User: Which surface of the YraN family protein from Marinomonas does this 77-residue minibinder cover?

Target: MQRKQAQTNDLPLKKTIGNQAEKLAKLFLENENLTFIENNFLCQFGEIDLIFTDSNSIIFVEVRYRSSKSRGSAAESITLSKQRKVSKSAQYWLKKQQLELSPIRFDAILFDGEVSINNLNWIKAIF

Starting binder: MARRRRRRVDDEEFDRLFEVYMRALKELNQQLQALENKGHLSPGDRAAYDALRAAAAEVQRKIAELYERHDDADDDD

The predicted pose of the binder on its target:
């Protein structure tokens, strides 16, 4: 019998914290009456963390975790280059889903410090 | 054919127009969110909401058209 189990037990701690942040963001948004569509969409242009709908719009959500305070807000740390990658990825996703005419919005869920509801900041229409 | 005059855009022109359209979409979505946060919309607020929604749809259509004119996704030769 073969043993092929080495791949999953070596996840870094930061990746585990990132997974916790995404899970908490997803639960938070569901409690805010958004409907979950997909997570971790990856394409040639970039990645989208969470995709939701509120019945009116497709909402593309960036989840960010900051382990220490920096001098800018998390919103200021979203560079124009990052915004273009997320927007291009969203357009690619819309084309694949044949939803090009659906209204869209870009939101962020930001955790400043520990991954918890108390440190969660939801910014609608961040770009 | 009405499509003979459609020209493609290079990367620099794409990025410039895309940034303009994305800024417009952000501002429209922020105005829509402000109206949604009021809880109750007067008939005037509802008319403004519908107009803003239509404007956002138009901006999104311009983004989709710009993407097609850029056409870096035509790598399926």
């Amino acid at each position: 019998m073969q043993r092929k189990q080495a791949q999953t037990n070596d996840l870094p701690l930061k990746k585990t914290i990132g997974n916790q942040a995404e899970k908490l963001a997803k639960l938070f948004l569901e409690n805010e009456n958004l409907t979950f569509i997909e997570n971790n969409f990856l394409c040639q242009f970039g990645e989208i963390d969470l995709i939701f709908t509120d019945s009116n719009s497709i909402i593309f959500v960036e989840v960010r975790y900051r382990s220490s305070k920096s001098r800018g807000s998390a919103a200021e740390s979203i560079t124009l280059s990052k915004q273009r990658k997320v927007s291009k990825s969203a357009q690619y996703w819309l084309k694949k889903q044949q939803l090009e005419l659906s209204p869209i919005r870009f939101d962020a869920i930001l955790f400043d410090g520990e991954v918890s509801i108390n440190n969660l900041n939801w910014i609608k229409a961040i770009f | 054919m009405a499509r003979r005059r459609r020209r493609r855009v290079d990367d620099e022109e794409f990025d410039r127009l895309f940034e303009v359209y994305m800024r417009a979409l952000k501002e429209l979505n922020q105005q829509l969110q402000a109206l949604e946060n009021k809880g109750h919309l007067s008939p005037g607020d509802r008319a403004a909401y519908d107009a803003l929604r239509a404007a956002a749809a138009e901006v999104q259509r311009k983004i989709a058209e710009l993407y097609e004119r850029h056409d870096d996704a035509d790598d399926d030769d």

Reply: Its two helices lie across a target helix bearing Arg84, Ser87, Lys88 and Gln91, the strand from Ile104 to Phe106, and nearby loops. Every structure and binding effect here is computed, not measured.

User: What do the binder mutations p.Lys26Trp and p.Gln60Leu do?

Reply: Lys26 rests on target Phe127, and Gln60 on target Ile104. The pair ranks far worse than the start. No reliable pose emerges, so contacts cannot explain why.

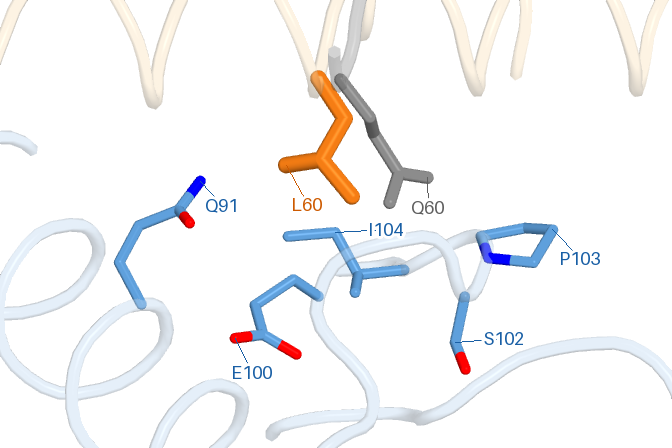
The p.Gln60Leu site, with the old side chain gray, the new one orange, and target residues including Pro103 and Ile104 blue. In every panel, a dashed line is a polar contact in that particular model; some don't hold up in repeat predictions, and the text doesn't count them.

User: And p.Leu25Ile with p.Ala64Glu?

Reply: Leu25 touches target Ile104, while Ala64 has no steady partner. Predicted affinity falls sharply, and the binder cannot be placed with confidence. Isoleucine's branching may suit the helix poorly, or the new charge may be unwelcome.

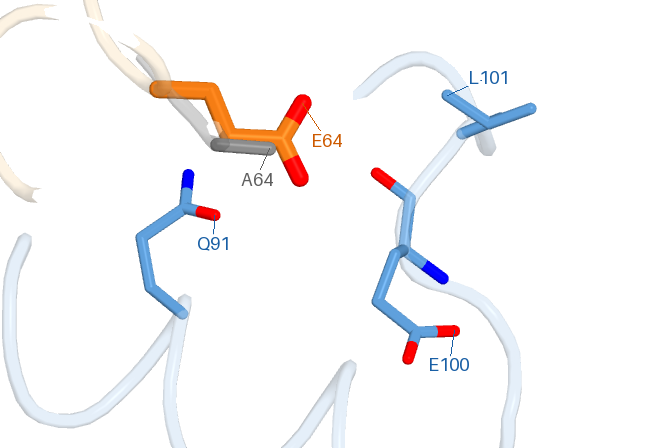
The p.Ala64Glu site with target Gln91, Glu100 and Leu101.

User: What about p.Glu19His and p.Leu25Gly?

Reply: Glu19 forms a salt bridge with target Arg84, and Leu25 meets target Ile104. This round ranks far worse, again without a dependable pose. Glycine removes a side chain and tends to loosen helices, which may contribute.

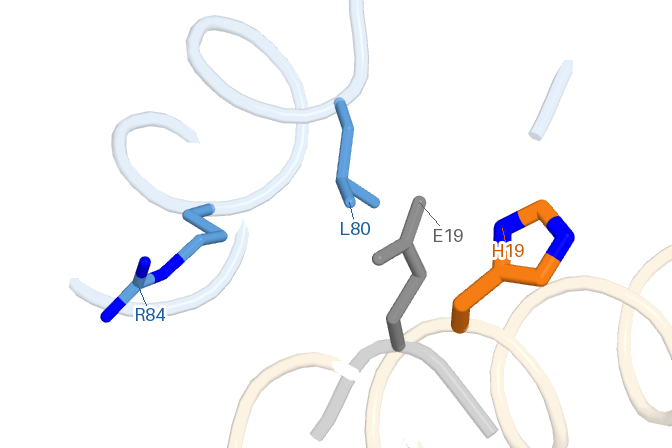
The p.Glu19His site with target Leu80 and Arg84.

User: How do p.His40Tyr and p.Tyr67Ile fare?

Reply: Neither His40, in the binder's loop, nor Tyr67, in its second helix, steadily contacts the target. The pair is predicted to impair binding. Ile67 reaches target Lys88 and Gln91, and binder Glu68 pairs with target Lys95, but Glu19 loses its salt bridge, perhaps outweighing those gains.

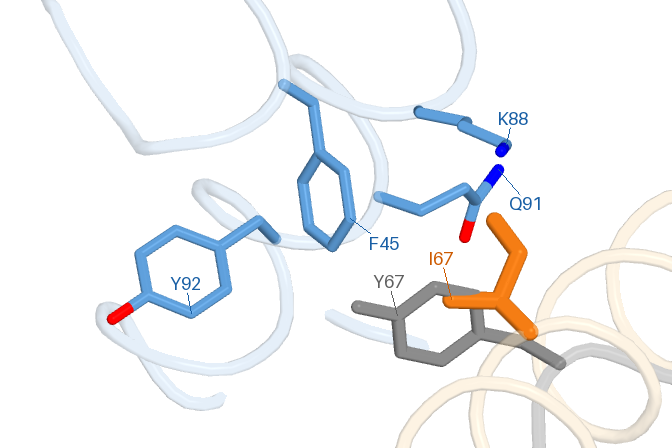
The p.Tyr67Ile site with target Phe45, Lys88, Gln91 and Tyr92.

User: And p.Leu25Asn with p.Lys26Arg?

Reply: These first-helix neighbors lie against target Ile104 and Phe127, respectively. Predicted affinity falls steeply, with no trustworthy pose. Small, polar asparagine may be a poor partner for the target's isoleucine, though its effect is not isolated.

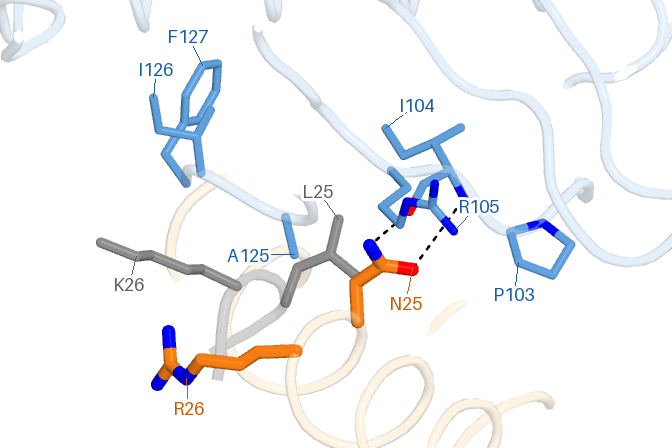
The p.Leu25Asn and p.Lys26Arg sites with target residues including Ile104 and Phe127.

User: What happens with p.Glu19Gln and p.Lys26Asn?

Reply: Glu19 pairs with target Arg84, and Lys26 leans on target Phe127. The result ranks worse, so the start remains the running best. Gln19 instead touches target Leu80, and Asn26 target Ala125, probably a poor trade for a charge pair and lysine's long chain against a ring.

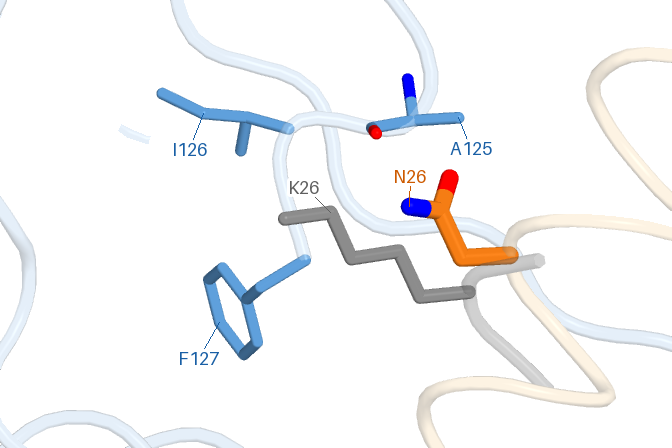
The p.Lys26Asn site with target Ala125, Ile126 and Phe127.

User: What about p.Ala57Phe and p.Ala64Phe?

Reply: Both alanines sit in the second helix without steady target contacts. Predicted affinity rises sharply, making this the running best. Phe57 covers target Leu101 and Pro103. Phe64 lies against target Gln91, Leu94 and Ile104, with a backbone hydrogen bond to that glutamine. The rings probably bury hydrophobic surface beyond alanine's reach, though their separate shares are unknown.

The pose also shifts. Binder Phe14 meets target Arg84, binder Phe18 moves from target Ser87 to Leu80 and Gln83, and binder Asp15 and Glu19 lose their salt bridges.

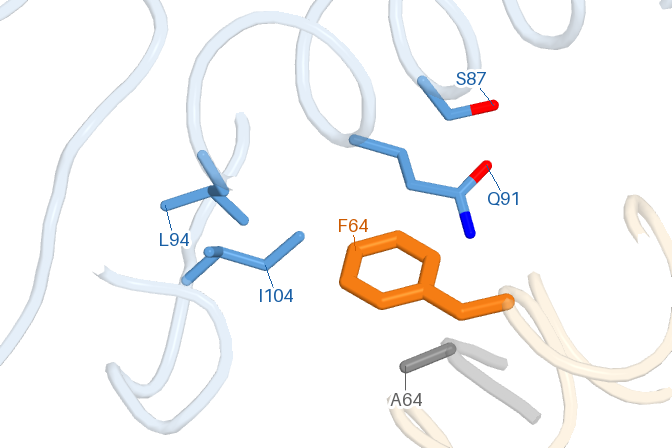
The p.Ala64Phe site with target Ser87, Gln91, Leu94 and Ile104.

User: On that design, what do p.Glu19Phe and p.Phe57Leu do?

Reply: Glu19 now touches target Leu80, while Phe57 spans target Leu101 and Pro103. The ranking is about level, and neither mutation is kept. Phe19 retains the same partner and Leu57 only the proline, suggesting that a smaller hydrophobic residue can serve at 57.

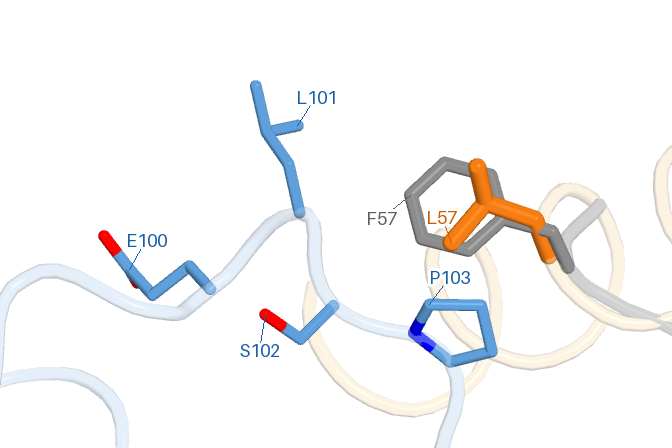
The p.Phe57Leu site with target Glu100 through Pro103.

User: And p.Phe14Tyr with p.Arg53Phe?

Reply: Phe14 rests on target Arg84, and Arg53 hydrogen-bonds to the backbone of target Asn56. This round ranks worse. Tyr14 keeps its partner, but Phe53 moves to target Pro103. Binder Asn29, Gln30 and Tyr67 also lose hydrogen bonds to the target backbone, a plausible cost.

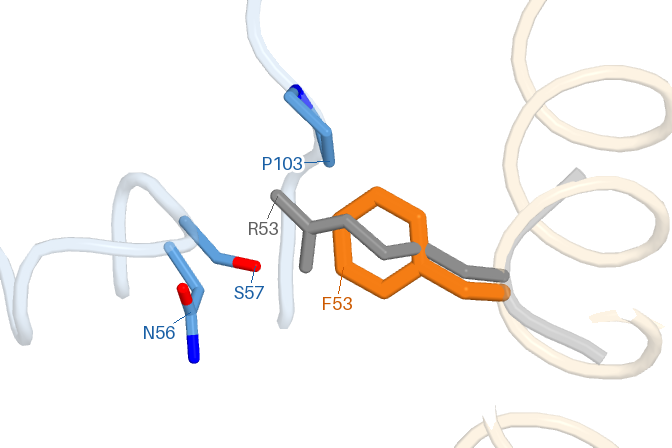
The p.Arg53Phe site with target Asn56, Ser57 and Pro103.

User: How about p.Arg53Tyr and p.Phe64Leu?

Reply: Arg53 bonds to target Asn56, and Phe64 sits among target Gln91, Leu94 and Ile104. The pair is predicted to impair binding severely. Tyr53 preserves the bond, whereas Leu64 touches only target Gln91 and Glu100. Leaving the hydrophobic patch is a likely cause, although position 53 may share the blame.

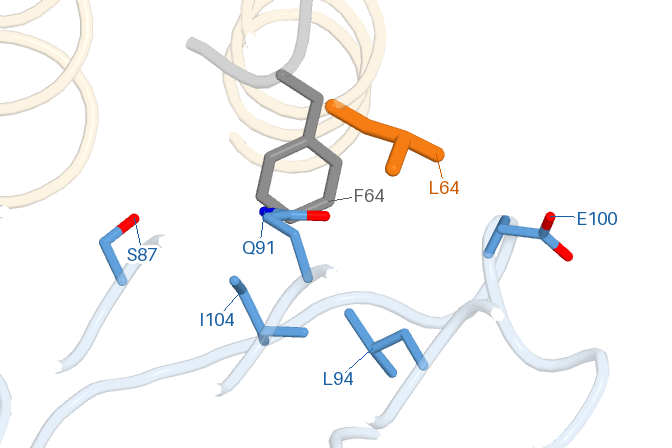
The p.Phe64Leu site with target residues including Gln91, Leu94, Glu100 and Ile104.

User: What follows from p.Tyr67Leu and p.Glu68Asp?

Reply: Tyr67 now hydrogen-bonds to target Ser87 and the Arg84 backbone, and Glu68 pairs with target Lys95. Predicted affinity falls a long way. In a different pose, Asp68 keeps the salt bridge while Leu67 meets target Phe45 and Lys88. Leucine's side chain cannot hydrogen-bond, which may explain the drop.

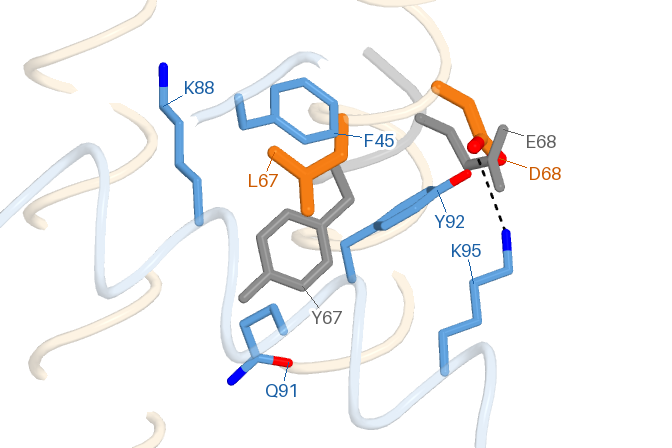
The p.Tyr67Leu and p.Glu68Asp sites, with the old binder overlaid on the new pose, near target Phe45, Lys88 and Lys95.

User: And p.Gln60Ser with p.Arg61Ser?

Reply: Gln60 hydrogen-bonds to the target backbone at Ser102 and Ile104, while Arg61 lacks a steady partner. This ranks far worse. Ser60 keeps the bond to target Ile104 but loses the other, and Ser61 grazes target Leu101. Serine is probably too short to bridge both backbone sites.

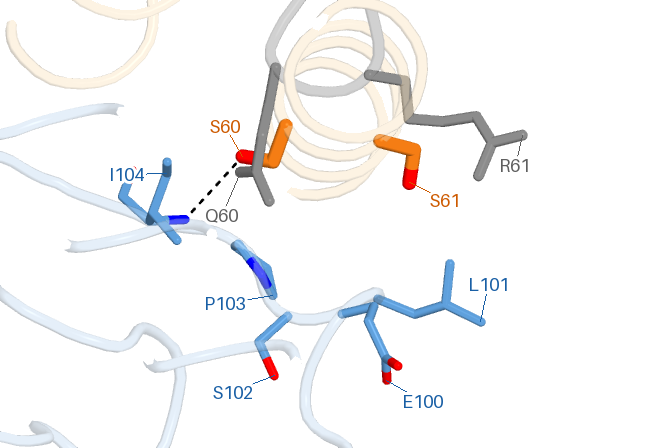
The p.Gln60Ser and p.Arg61Ser sites with target Glu100 through Ile104.

User: What about p.Tyr49Phe and p.Glu68Asp?

Reply: Tyr49 just brushes target Asn56, and Glu68 pairs with target Lys95. Predicted affinity falls. Phe49 has no steady contact and Asp68 retains the salt bridge, so the contacts offer little explanation.

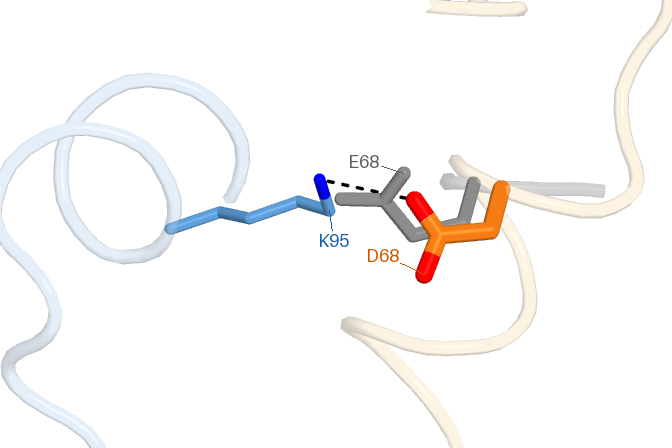
The p.Glu68Asp site and target Lys95, with the old binder overlaid on the new pose.

User: How do p.Met22Phe and p.Tyr67Asn fare?

Reply: Met22 touches target Ser87, Phe106 and Phe127, while Tyr67 lies along target Ser87, Lys88 and Gln91. Predicted affinity holds roughly steady, and the running best stands. Phe22 adds target Gln83, and Asn67 hydrogen-bonds to target Ser87 and Gln91, suggesting that polar bonding matters more at 67 than a ring.

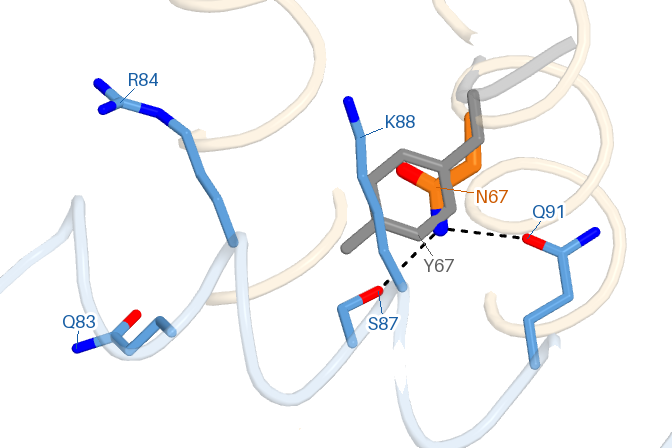
The p.Tyr67Asn site with target residues including Ser87, Lys88 and Gln91.

User: And p.Gln33Leu with p.Glu36Lys?

Reply: Gln33 hydrogen-bonds to target Arg105 and touches target Lys124, while Glu36 sits near the like-charged target Asp54. The pair ranks about the same and is not kept. Leu33 touches both partners without the bond, Lys36 forms a salt bridge with the aspartate, and binder Phe57 leaves target Pro103. Gains and losses may cancel.

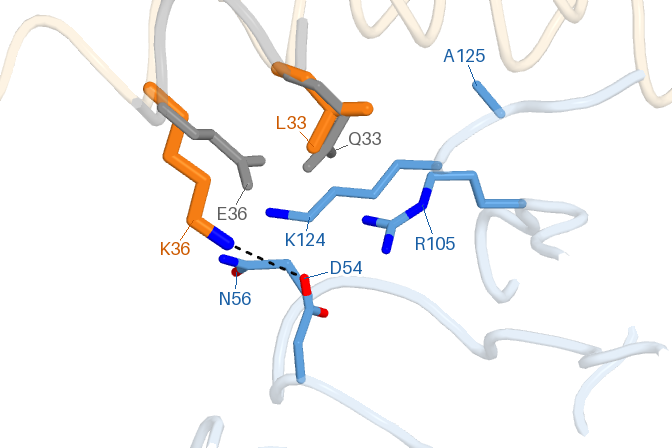
The p.Gln33Leu and p.Glu36Lys sites with target residues including Asp54, Arg105 and Lys124.

User: What do p.Gln33Val and p.Tyr67Glu do?

Reply: Gln33 contacts target Arg105 and Lys124, and Tyr67 bonds to target Arg84 and Ser87. Together the mutations are predicted to improve binding, and both join the running best. Val33 still touches both partners, while Glu67 hydrogen-bonds to target Ser87 and Gln91 and lies against target Lys88. Binder His70 gains a bond to that lysine, and binder Asp71 reaches target Phe45. An acid plausibly suits this polar, positively charged patch, but valine may contribute too.

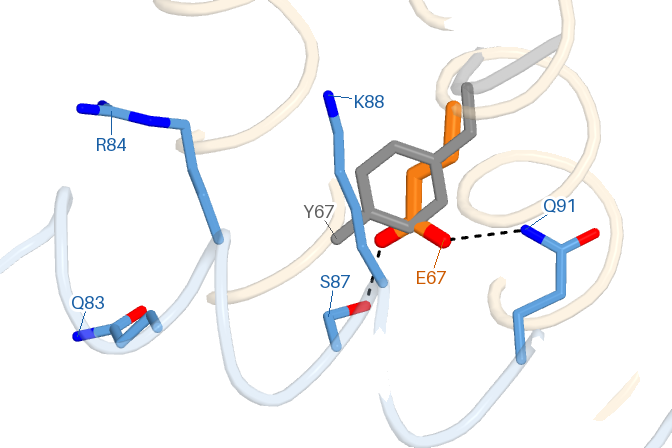
The p.Tyr67Glu site with target residues including Ser87, Lys88 and Gln91.

User: What about p.Leu25His and p.Asn37Glu?

Reply: Leu25 now only skims target Phe106, as Asn37 does target Lys124. The ranking hardly moves, and neither mutation is kept. His25 bonds to the backbone of target Ile104, and Glu37 forms a salt bridge with target Lys124. Binder Asn29 and Phe64 lose their hydrogen bonds, possibly offsetting this.

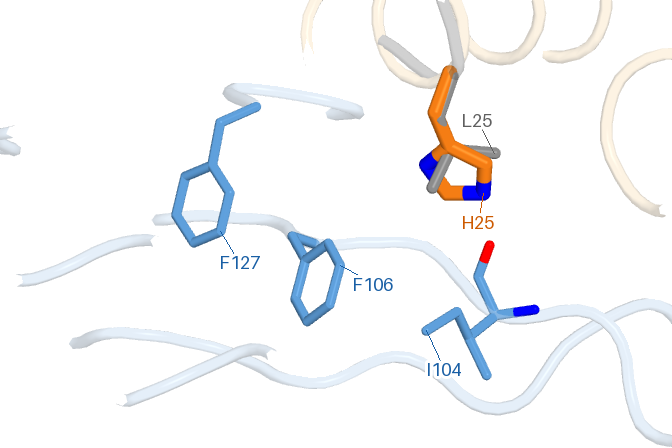
The p.Leu25His site with target Ile104, Phe106 and Phe127.

User: Which design is best overall, and what does this target want?

Reply: The best carries p.Gln33Val, p.Ala57Phe, p.Ala64Phe and p.Tyr67Glu. It ranks far better than the start, with a confidently predicted interface.

Final binder: MARRRRRRVDDEEFDRLFEVYMRALKELNQQLVALENKGHLSPGDRAAYDALRAAAFEVQRKIFELEERHDDADDDD

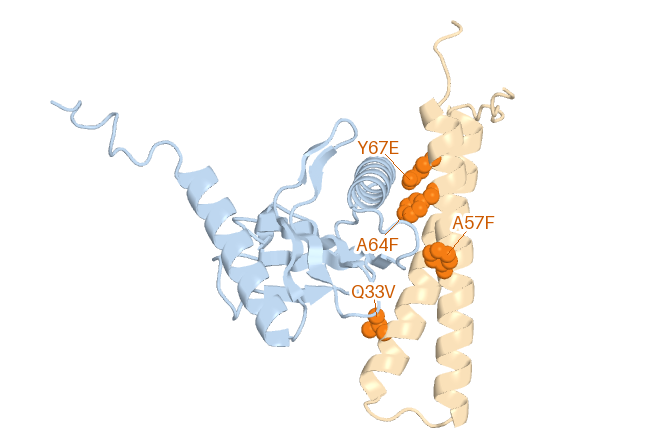
The final complex, with the target pale blue, the binder pale orange, and side chains that differ from the start as orange spheres.

The predictions favor hydrophobic bulk on the binder's second helix: phenylalanine at 64 against target Leu94 and Ile104, and phenylalanine or perhaps leucine at 57 over target Pro103. Around these, they favor polar side chains: Arg53 and Gln60 reaching the target backbone, a hydrogen-bonding residue such as glutamate at 67, and Glu68 opposite target Lys95. On the first helix, Phe18, Met22 and Lys26 supply packing, while 33 accepts a nonpolar residue.

They disfavor leucine at 64, aliphatic residues at 67, aromatics at 53, shorter side chains at 60 or 68, and replacing Lys26. On the starting design, they also disfavor isoleucine, glycine or asparagine at 25. Because every mutation comes paired with another, each single-position preference remains an inference.